Engineering a Nanobody Against a DUF1330 Domain Protein

A single loop phenylalanine sits among helix and strand residues at the site considered here, on a DUF1330 domain-containing protein from an Aliiglaciecola species. The binder is a 117-residue nanobody. The structures and outcomes are all computational, with each effect on binding predicted by an interface score rather than measured in an experiment.

Target sequence: MRKENKMTQQHPVHVLAQLRIEDKETFMEHYIKPLQRINSRHEVEVVSASFDIDVIEGDAHHNMTAILKFPSRQVFDAWYADDEYQPLIKIRKRLSDPKTASLICINPGMEVQQDAN

Starting nanobody: QVQLVESGGGLVQAGDSLRLSCAASGRLFGILDMGWFRQAPGKERERVASITWLFSFKDYADSVKGRFTISRDNAKRTLYLQMNTLKPEDTAVYYCAAEDVDDKLYWGQGTQVTVSS

Co-folded model of the target and the binder:
Amino acid sequence: MRKENKMTQQHPVHVLAQLRIEDKETFMEHYIKPLQRINSRHEVEVVSASFDIDVIEGDAHHNMTAILKFPSRQVFDAWYADDEYQPLIKIRKRLSDPKTASLICINPGMEVQQDAN
Amino acid sequence: QVQLVESGGGLVQAGDSLRLSCAASGRLFGILDMGWFRQAPGKERERVASITWLFSFKDYADSVKGRFTISRDNAKRTLYLQMNTLKPEDTAVYYCAAEDVDDKLYWGQGTQVTVSS
Repeated sequence: MRKENKMTQQHPVHVLAQLRIEDKETFMEHYIKPLQRINSRHEVEVVSASFDIDVIEGDAHHNMTAILKFPSRQVFDAWYADDEYQPLIKIRKRLSDPKTASLICINPGMEVQQDAN
Repeated sequence: QVQLVESGGGLVQAGDSLRLSCAASGRLFGILDMGWFRQAPGKERERVASITWLFSFKDYADSVKGRFTISRDNAKRTLYLQMNTLKPEDTAVYYCAAEDVDDKLYWGQGTQVTVSS
């Protein structure tokens, strides 16, 4: 009998992408369009994604921000390692300014420990 | 597989407004490019408006620019078409469409819009 949460707990992770993309048309056609297939087979949620960014404080050199949510680090790792995603990573890097580009995984913070632990 | 069901059509007078809705089934709604198409009797089906799955970039046929607005609500899995300042030439069956990762279009059954002068 399978018991929910008995062996592992899922801890969602968030991924922040910040890029400068000048050629939006190529980015949409050659990266975003094929990304549909990758996202169709992984449990990934796009929380927010926009090219319409207002800088409230500080200096920002990116013009695109996306926030993704995965149910666990393992699901993010599988998404990132997907064999069909690898050529898309190269395209994304070619189309973005490497000096300002970042992709960071925000791991869960401190967890509330269960008493029976 | 996605299933699409349109609603909101009807008989209206020139100058009136209507809002069409398209309810989608399936877990992949958030990754589909979507659009509205229409077909008048004896004419070919034509694109009215489209919206990308990410960033929600919108495109409109010249004949409806400034009068029609496409939008989507991913939480409700619903696509909308707000049609303002309707004209008799807008009379058609309106179809919701979704494009899957293999560029195959899926269609709803359509909803009739009739604009009398």

Residues are numbered sequentially along each chain, not by an antibody scheme. At the start, the binder's CDR2 covers a nonpolar patch that includes target Met28, Ile32 and the loop residue Phe51. CDR1 and CDR3 meet the helical residues Lys33, Gln36, Arg37 and Ser40 of the target. Every replacement is made in the binder, and each round is compared with the baseline, the best design up to that point.

Round 1. Phe55 to Lys and Val101 to Glu together score far below the baseline. No reliable pose emerges. Phe55 in CDR2 normally touches target Phe27, Met28, Ile32, Ala49, Ser50, Phe51 and Met64, while Val101 in CDR3 rests on target Gln36 and Arg37. Burying a charge in the largely nonpolar patch is a likely cost, though the two effects cannot be separated.

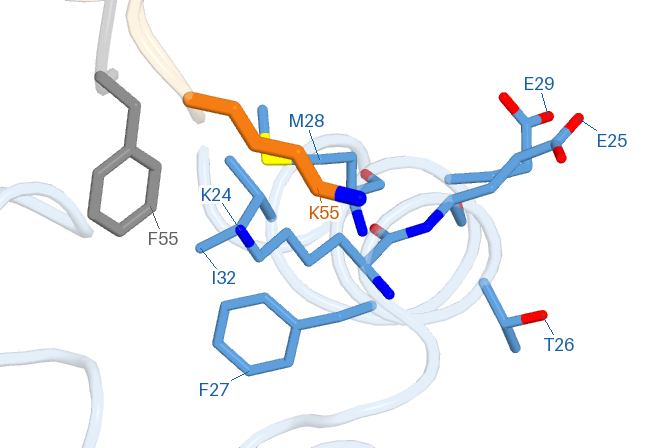
Phe55 to Lys, overlaid on the baseline pose near target Phe27, Met28 and Ile32, with the old side chain gray, the new one orange and target residues blue. In every panel, a dashed line is a polar contact in that particular model; only those that persist from model to model count as bonds in the text.

Round 2. Gly30 to Leu, Leu32 to Phe and Lys58 to Thr leave the score essentially level. Positions 30 and 58 make no lasting contact before or after, and either side chain at position 32 only grazes target Gln36. Binder Glu99 loses its salt bridge to target Lys33. The starting design remains the baseline.

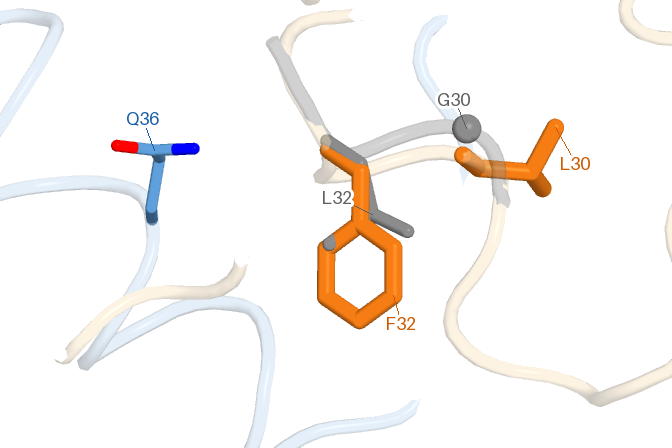
Leu32 to Phe and Gly30 to Leu, with target Gln36.

Round 3. Trp53 to Lys with Asp102 to Glu is computed to be strongly unfavorable. Trp53 in CDR2 lies against target Ile32, Leu35 and Gln36 and hydrogen-bonds to the Ile32 backbone, whereas lysine merely brushes Gln36. Glu102 keeps the charge of aspartate but not its salt bridge to target Arg37. The bridge from binder Asp33 to target Lys33 also disappears.

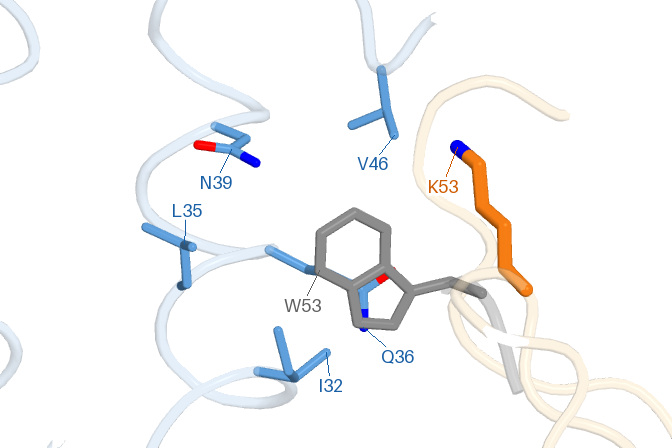
Trp53 to Lys, beside target Ile32, Leu35 and Gln36.

Round 4. A variant combining Trp53 to Ser, Phe55 to His and Phe57 to Trp is far inferior by the score. Its placement on the target is uncertain. All three original rings pack against the target, Phe57 on Met28 and Phe51, and making two of them smaller and more polar plausibly removes too much nonpolar surface.

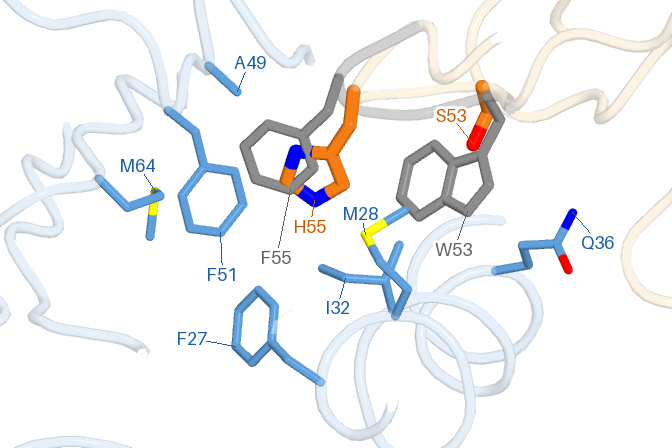
Phe55 to His and Trp53 to Ser, overlaid on the baseline pose near target Ile32, Gln36 and Phe51.

Round 5. Gly30 to Leu, Leu32 to Phe and Trp53 to Arg score above the baseline. In CDR1, Leu30 now packs against target Arg37 and Ser40, and Phe32 against target Met28 and Lys33. Arg53 gives up the tryptophan's contacts and only skims target Gln36, and binder Asp33 loses its salt bridge. The same CDR1 pair gains nothing in round 2, alongside Trp53 and Thr58, so its value seems to depend on context; removing the bulky indole may let the loop settle differently. All three replacements are carried forward.

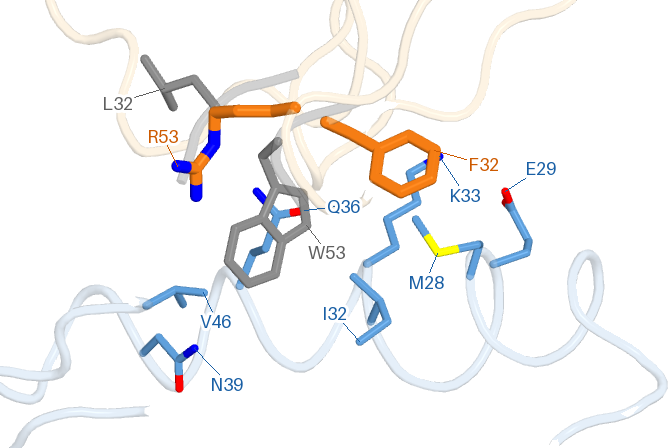
Trp53 to Arg and Leu32 to Phe, with target Met28, Lys33 and Gln36.

Round 6. With Leu54 to Arg and Val101 to Ile, the score falls far below the new baseline. The model finds no dependable binding mode. Leu54 in CDR2 ordinarily fits against target Ile32, Gln36 and Val46, a mostly nonpolar setting that probably suits arginine poorly. The added methyl group at position 101, beside target Lys33, Gln36 and Arg37, may also contribute.

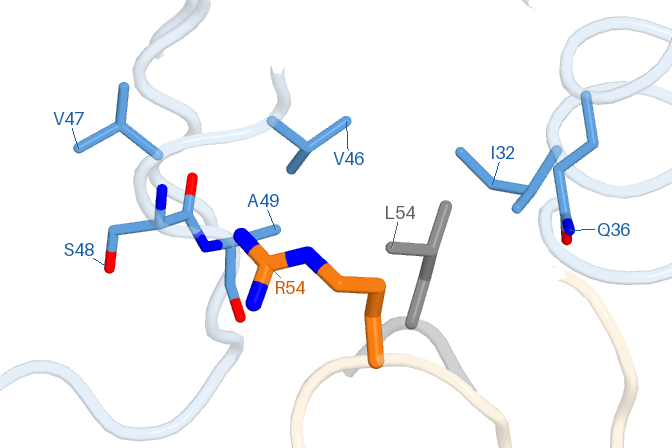
Leu54 to Arg, overlaid on the baseline pose near target Ile32, Gln36 and Val46.

Round 7. Phe32 to Tyr, Phe57 to Tyr and Asp100 to Phe are computed to be highly unfavorable as a set. Tyr57 keeps its contacts and adds target Glu25, but Tyr32 leaves target Met28 and Lys33, and Phe100 finds no partner. Binder Ile31 also loses its backbone hydrogen bond to target Gln36. The damage appears to center on CDR1, perhaps because the hydroxyl at position 32 does not fit.

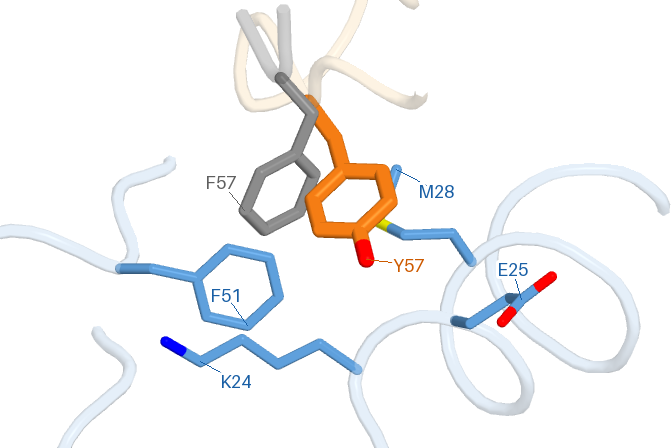
Phe57 to Tyr, among target Lys24, Glu25, Met28 and Phe51.

Round 8. Ile31 to Thr plus Asp103 to Trp scores below the baseline. Thr31 lacks the backbone hydrogen bond to target Gln36, and neighboring CDR1 residues shed packing. Trp103 in CDR3 rests on target Lys33 and Pro34, removing a like-charge approach to target Glu29 but also the salt bridge to Lys33. The new packing does not seem to repay these losses.

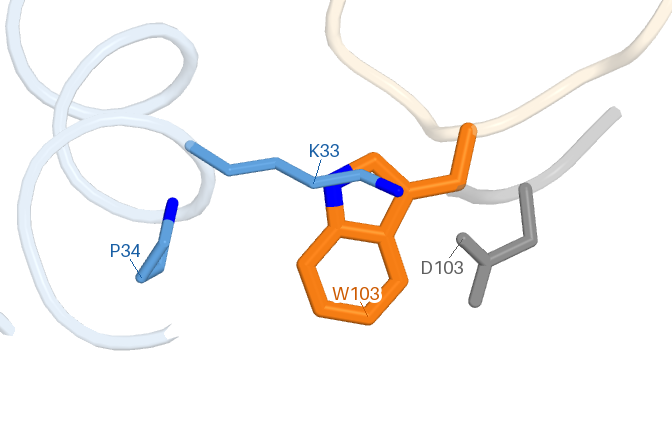
Asp103 to Trp, beside target Lys33 and Pro34.

Round 9. The pairing of Phe29 to Asp with Phe57 to Leu is superior by the score. Asp29 in CDR1 hardly reaches the target, where phenylalanine packs on Ser40. Leu57 retains target Met28 and Phe51 but releases Lys24. Since contacts are only lost, they do not explain the gain. This variant becomes the baseline.

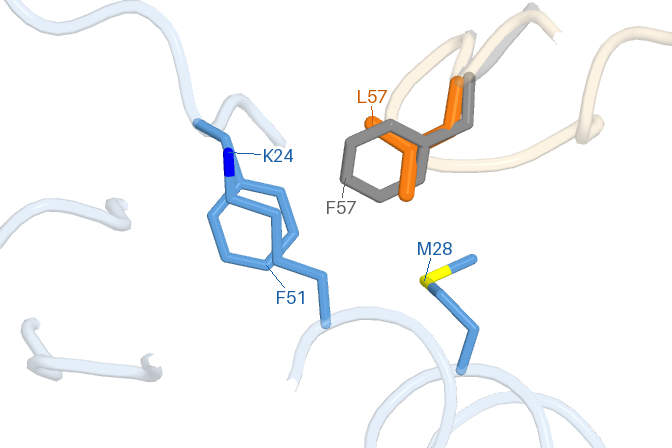
Phe57 to Leu, with target Lys24, Met28 and Phe51.

Round 10. Arg53 to Glu and Phe55 to Tyr give a score below the baseline. Glu53 loses even the faint touch on target Gln36, while Tyr55 meets the same residues as phenylalanine. The contacts say little here; the cost could lie in a buried hydroxyl or in the charge reversal.

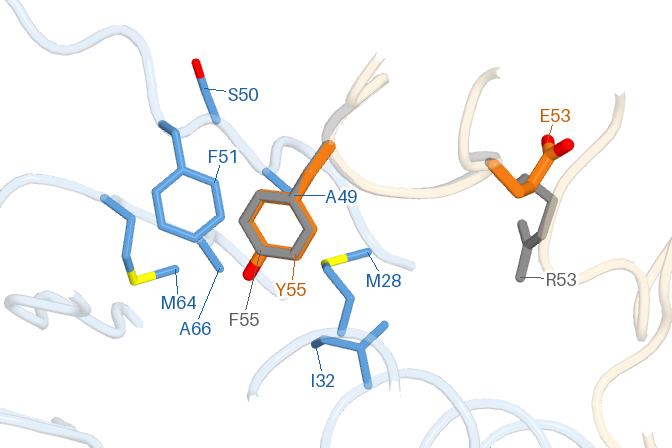
Phe55 to Tyr and Arg53 to Glu, near target Met28, Ile32, Phe51 and Met64.

Round 11. Introducing Phe32 to Trp and Val101 to Trp is computed to be unfavorable. Trp32 extends its reach to target Ile32 and Gln36, and Trp101 trades target Lys33 and Arg37 for Ser40. Meanwhile binder Ile31 loses its hydrogen bond, and binder Leu54 leaves target Ile32 and Gln36. The large rings appear to displace existing contacts.

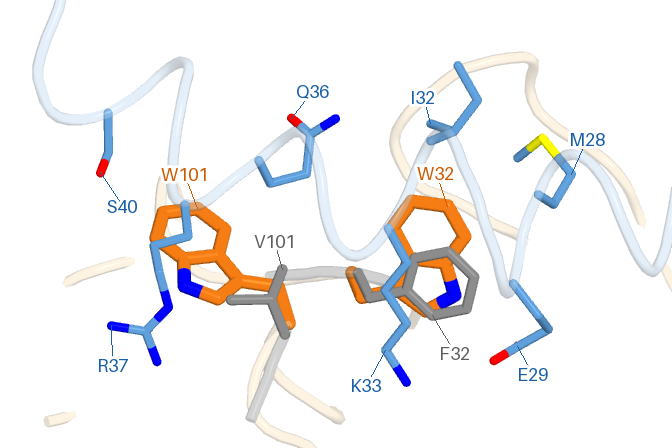
Phe32 to Trp and Val101 to Trp, along target Ile32, Lys33, Gln36 and Arg37.

Round 12. Phe55 to Leu with Asp102 to Trp scores far below the baseline. Leu55 touches the same target residues as the ring, though it may fill the space less well, and binder Leu57 shifts from target Phe51 to Lys24. Trp102 packs against target Arg37 but cannot replace the carboxylate in a salt bridge.

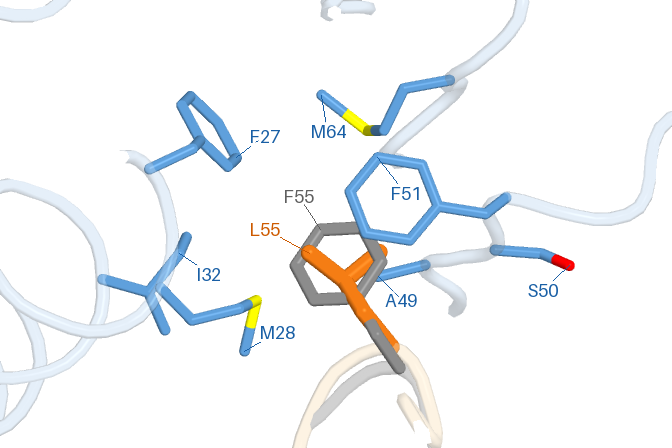
Phe55 to Leu, among target Phe27, Met28, Ile32, Phe51 and Met64.

Round 13. Phe32 to Leu and Leu57 to Phe, both reversions to the starting residues, prove inferior by the score. Phe57 regains target Lys24, but Leu32 exchanges target Met28 for Gln36, and the hydrogen bond from binder Ile31 is lost. The result is consistent with a preference for Phe32, Leu57 or both.

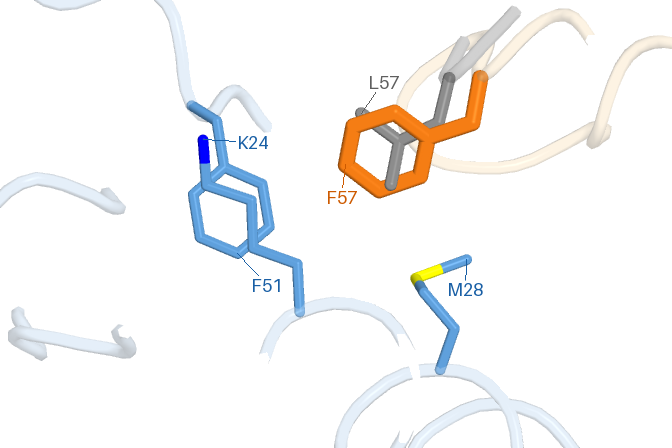
Leu57 to Phe, with target Lys24, Met28 and Phe51.

Round 14. Phe32 to Leu, Leu57 to Lys and Leu105 to Tyr put the score far beneath the baseline. No pose can be assigned with confidence. Leu32 still permits one in round 13, and Leu105 has no stable target contact, so suspicion falls on the charge introduced beside target Met28 and Phe51.

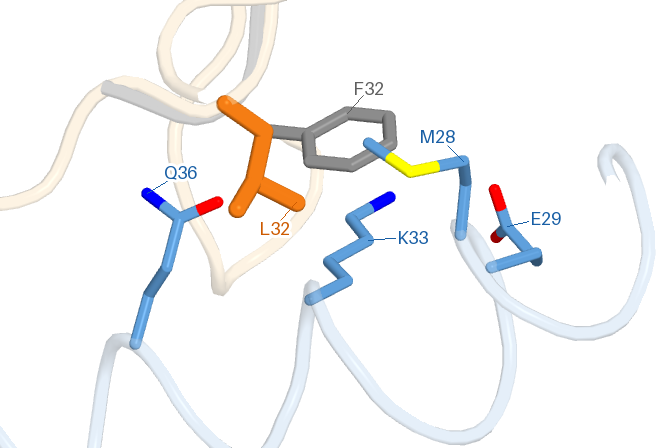
Phe32 to Leu, overlaid on the baseline pose near target Met28, Lys33 and Gln36.

Round 15. Together, Phe32 to Gln and Asp103 to Asn are computed to be very unfavorable. Gln32 keeps target Lys33 but not Met28, and binder Ile31 again loses its hydrogen bond. Neutral Asn103 avoids repulsion from target Glu29, yet offers Lys33 only a hydrogen bond in place of a salt bridge. Similar shape is probably no substitute for charge here.

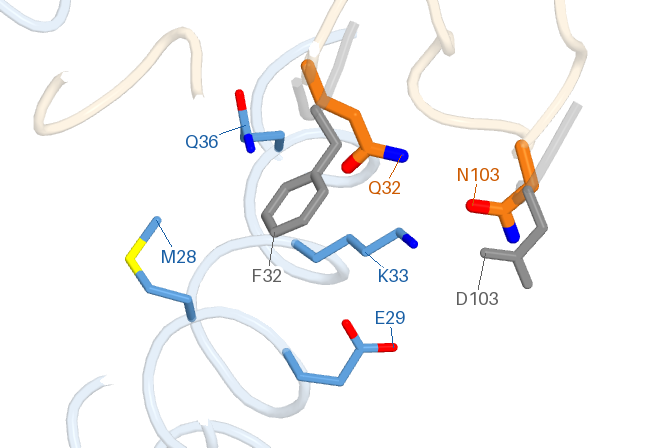
Phe32 to Gln and Asp103 to Asn, with target Met28, Glu29 and Lys33.

Round 16. Thr52 to Ser combined with Phe55 to Leu scores below the baseline. Without the threonine methyl group, position 52 in CDR2 scarcely meets target Met28. Leu55 misses target Phe27, and binder Leu57 again leaves target Phe51. The milder loss than in round 12, which shares Leu55, suggests that replacing Asp102 carries a cost of its own.

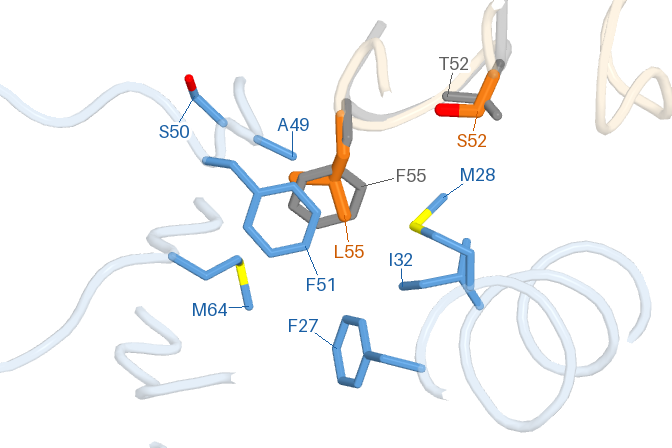
Phe55 to Leu and Thr52 to Ser, near target Phe27, Met28 and Phe51.

Round 17. By the score, Ile31 to Val with Phe32 to Ile is inferior. Val31 loses the backbone hydrogen bond to target Gln36, and the new isoleucine meets target Lys33 and Gln36 instead of spanning Met28 and Lys33. Binder Phe55 also slips off target Phe27. Smaller, beta-branched residues may seat CDR1 less well.

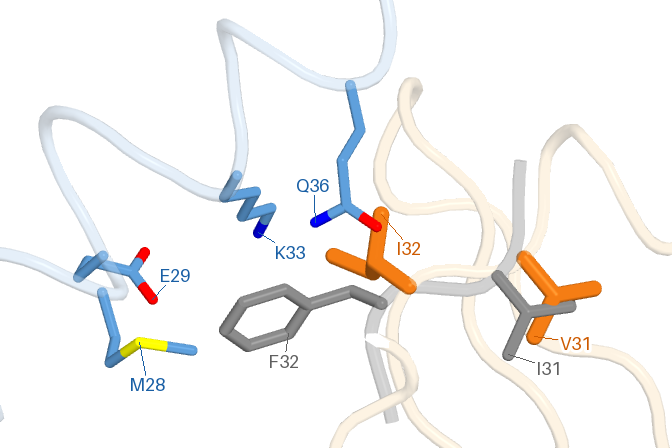
Phe32 to Ile and Ile31 to Val, with target Met28, Lys33 and Gln36.

The best design is that of round 9, which scores far above the start and has a confidently predicted interface. It carries Phe29 to Asp, Gly30 to Leu, Leu32 to Phe, Trp53 to Arg and Phe57 to Leu.

Final nanobody: QVQLVESGGGLVQAGDSLRLSCAASGRLDLIFDMGWFRQAPGKERERVASITRLFSLKDYADSVKGRFTISRDNAKRTLYLQMNTLKPEDTAVYYCAAEDVDDKLYWGQGTQVTVSS

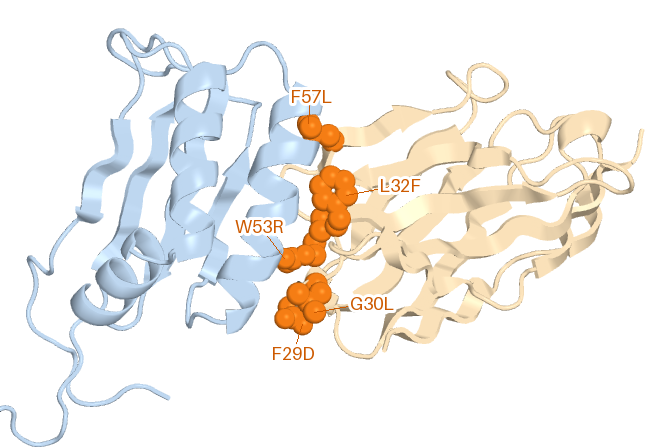
The final complex, with the target pale blue, the binder pale orange and side chains that differ from the start as orange spheres.

The predictions favor a nonpolar CDR2 face over the target's Met28, Ile32 and Phe51, with binder Phe55 at its center, leucines at 54 and 57, and Thr52 against Met28. In CDR1 they favor Phe32 spanning target Met28 and Lys33, Leu30 on target Arg37, and Ile31 with its backbone bonded to target Gln36. In CDR3 they favor a compact Val101 among carboxylates, with Glu99 and Asp103 paired to target Lys33 and Asp102 to target Arg37.

Because replacements are tested in groups, these preferences remain inferences. The models argue against charges at binder positions 54, 55 and 57, against losing the salt bridges of Asp102 and Asp103, and against replacing Phe32 or Phe55 with even close relatives. Added bulk that dislodges neighboring contacts is also best avoided.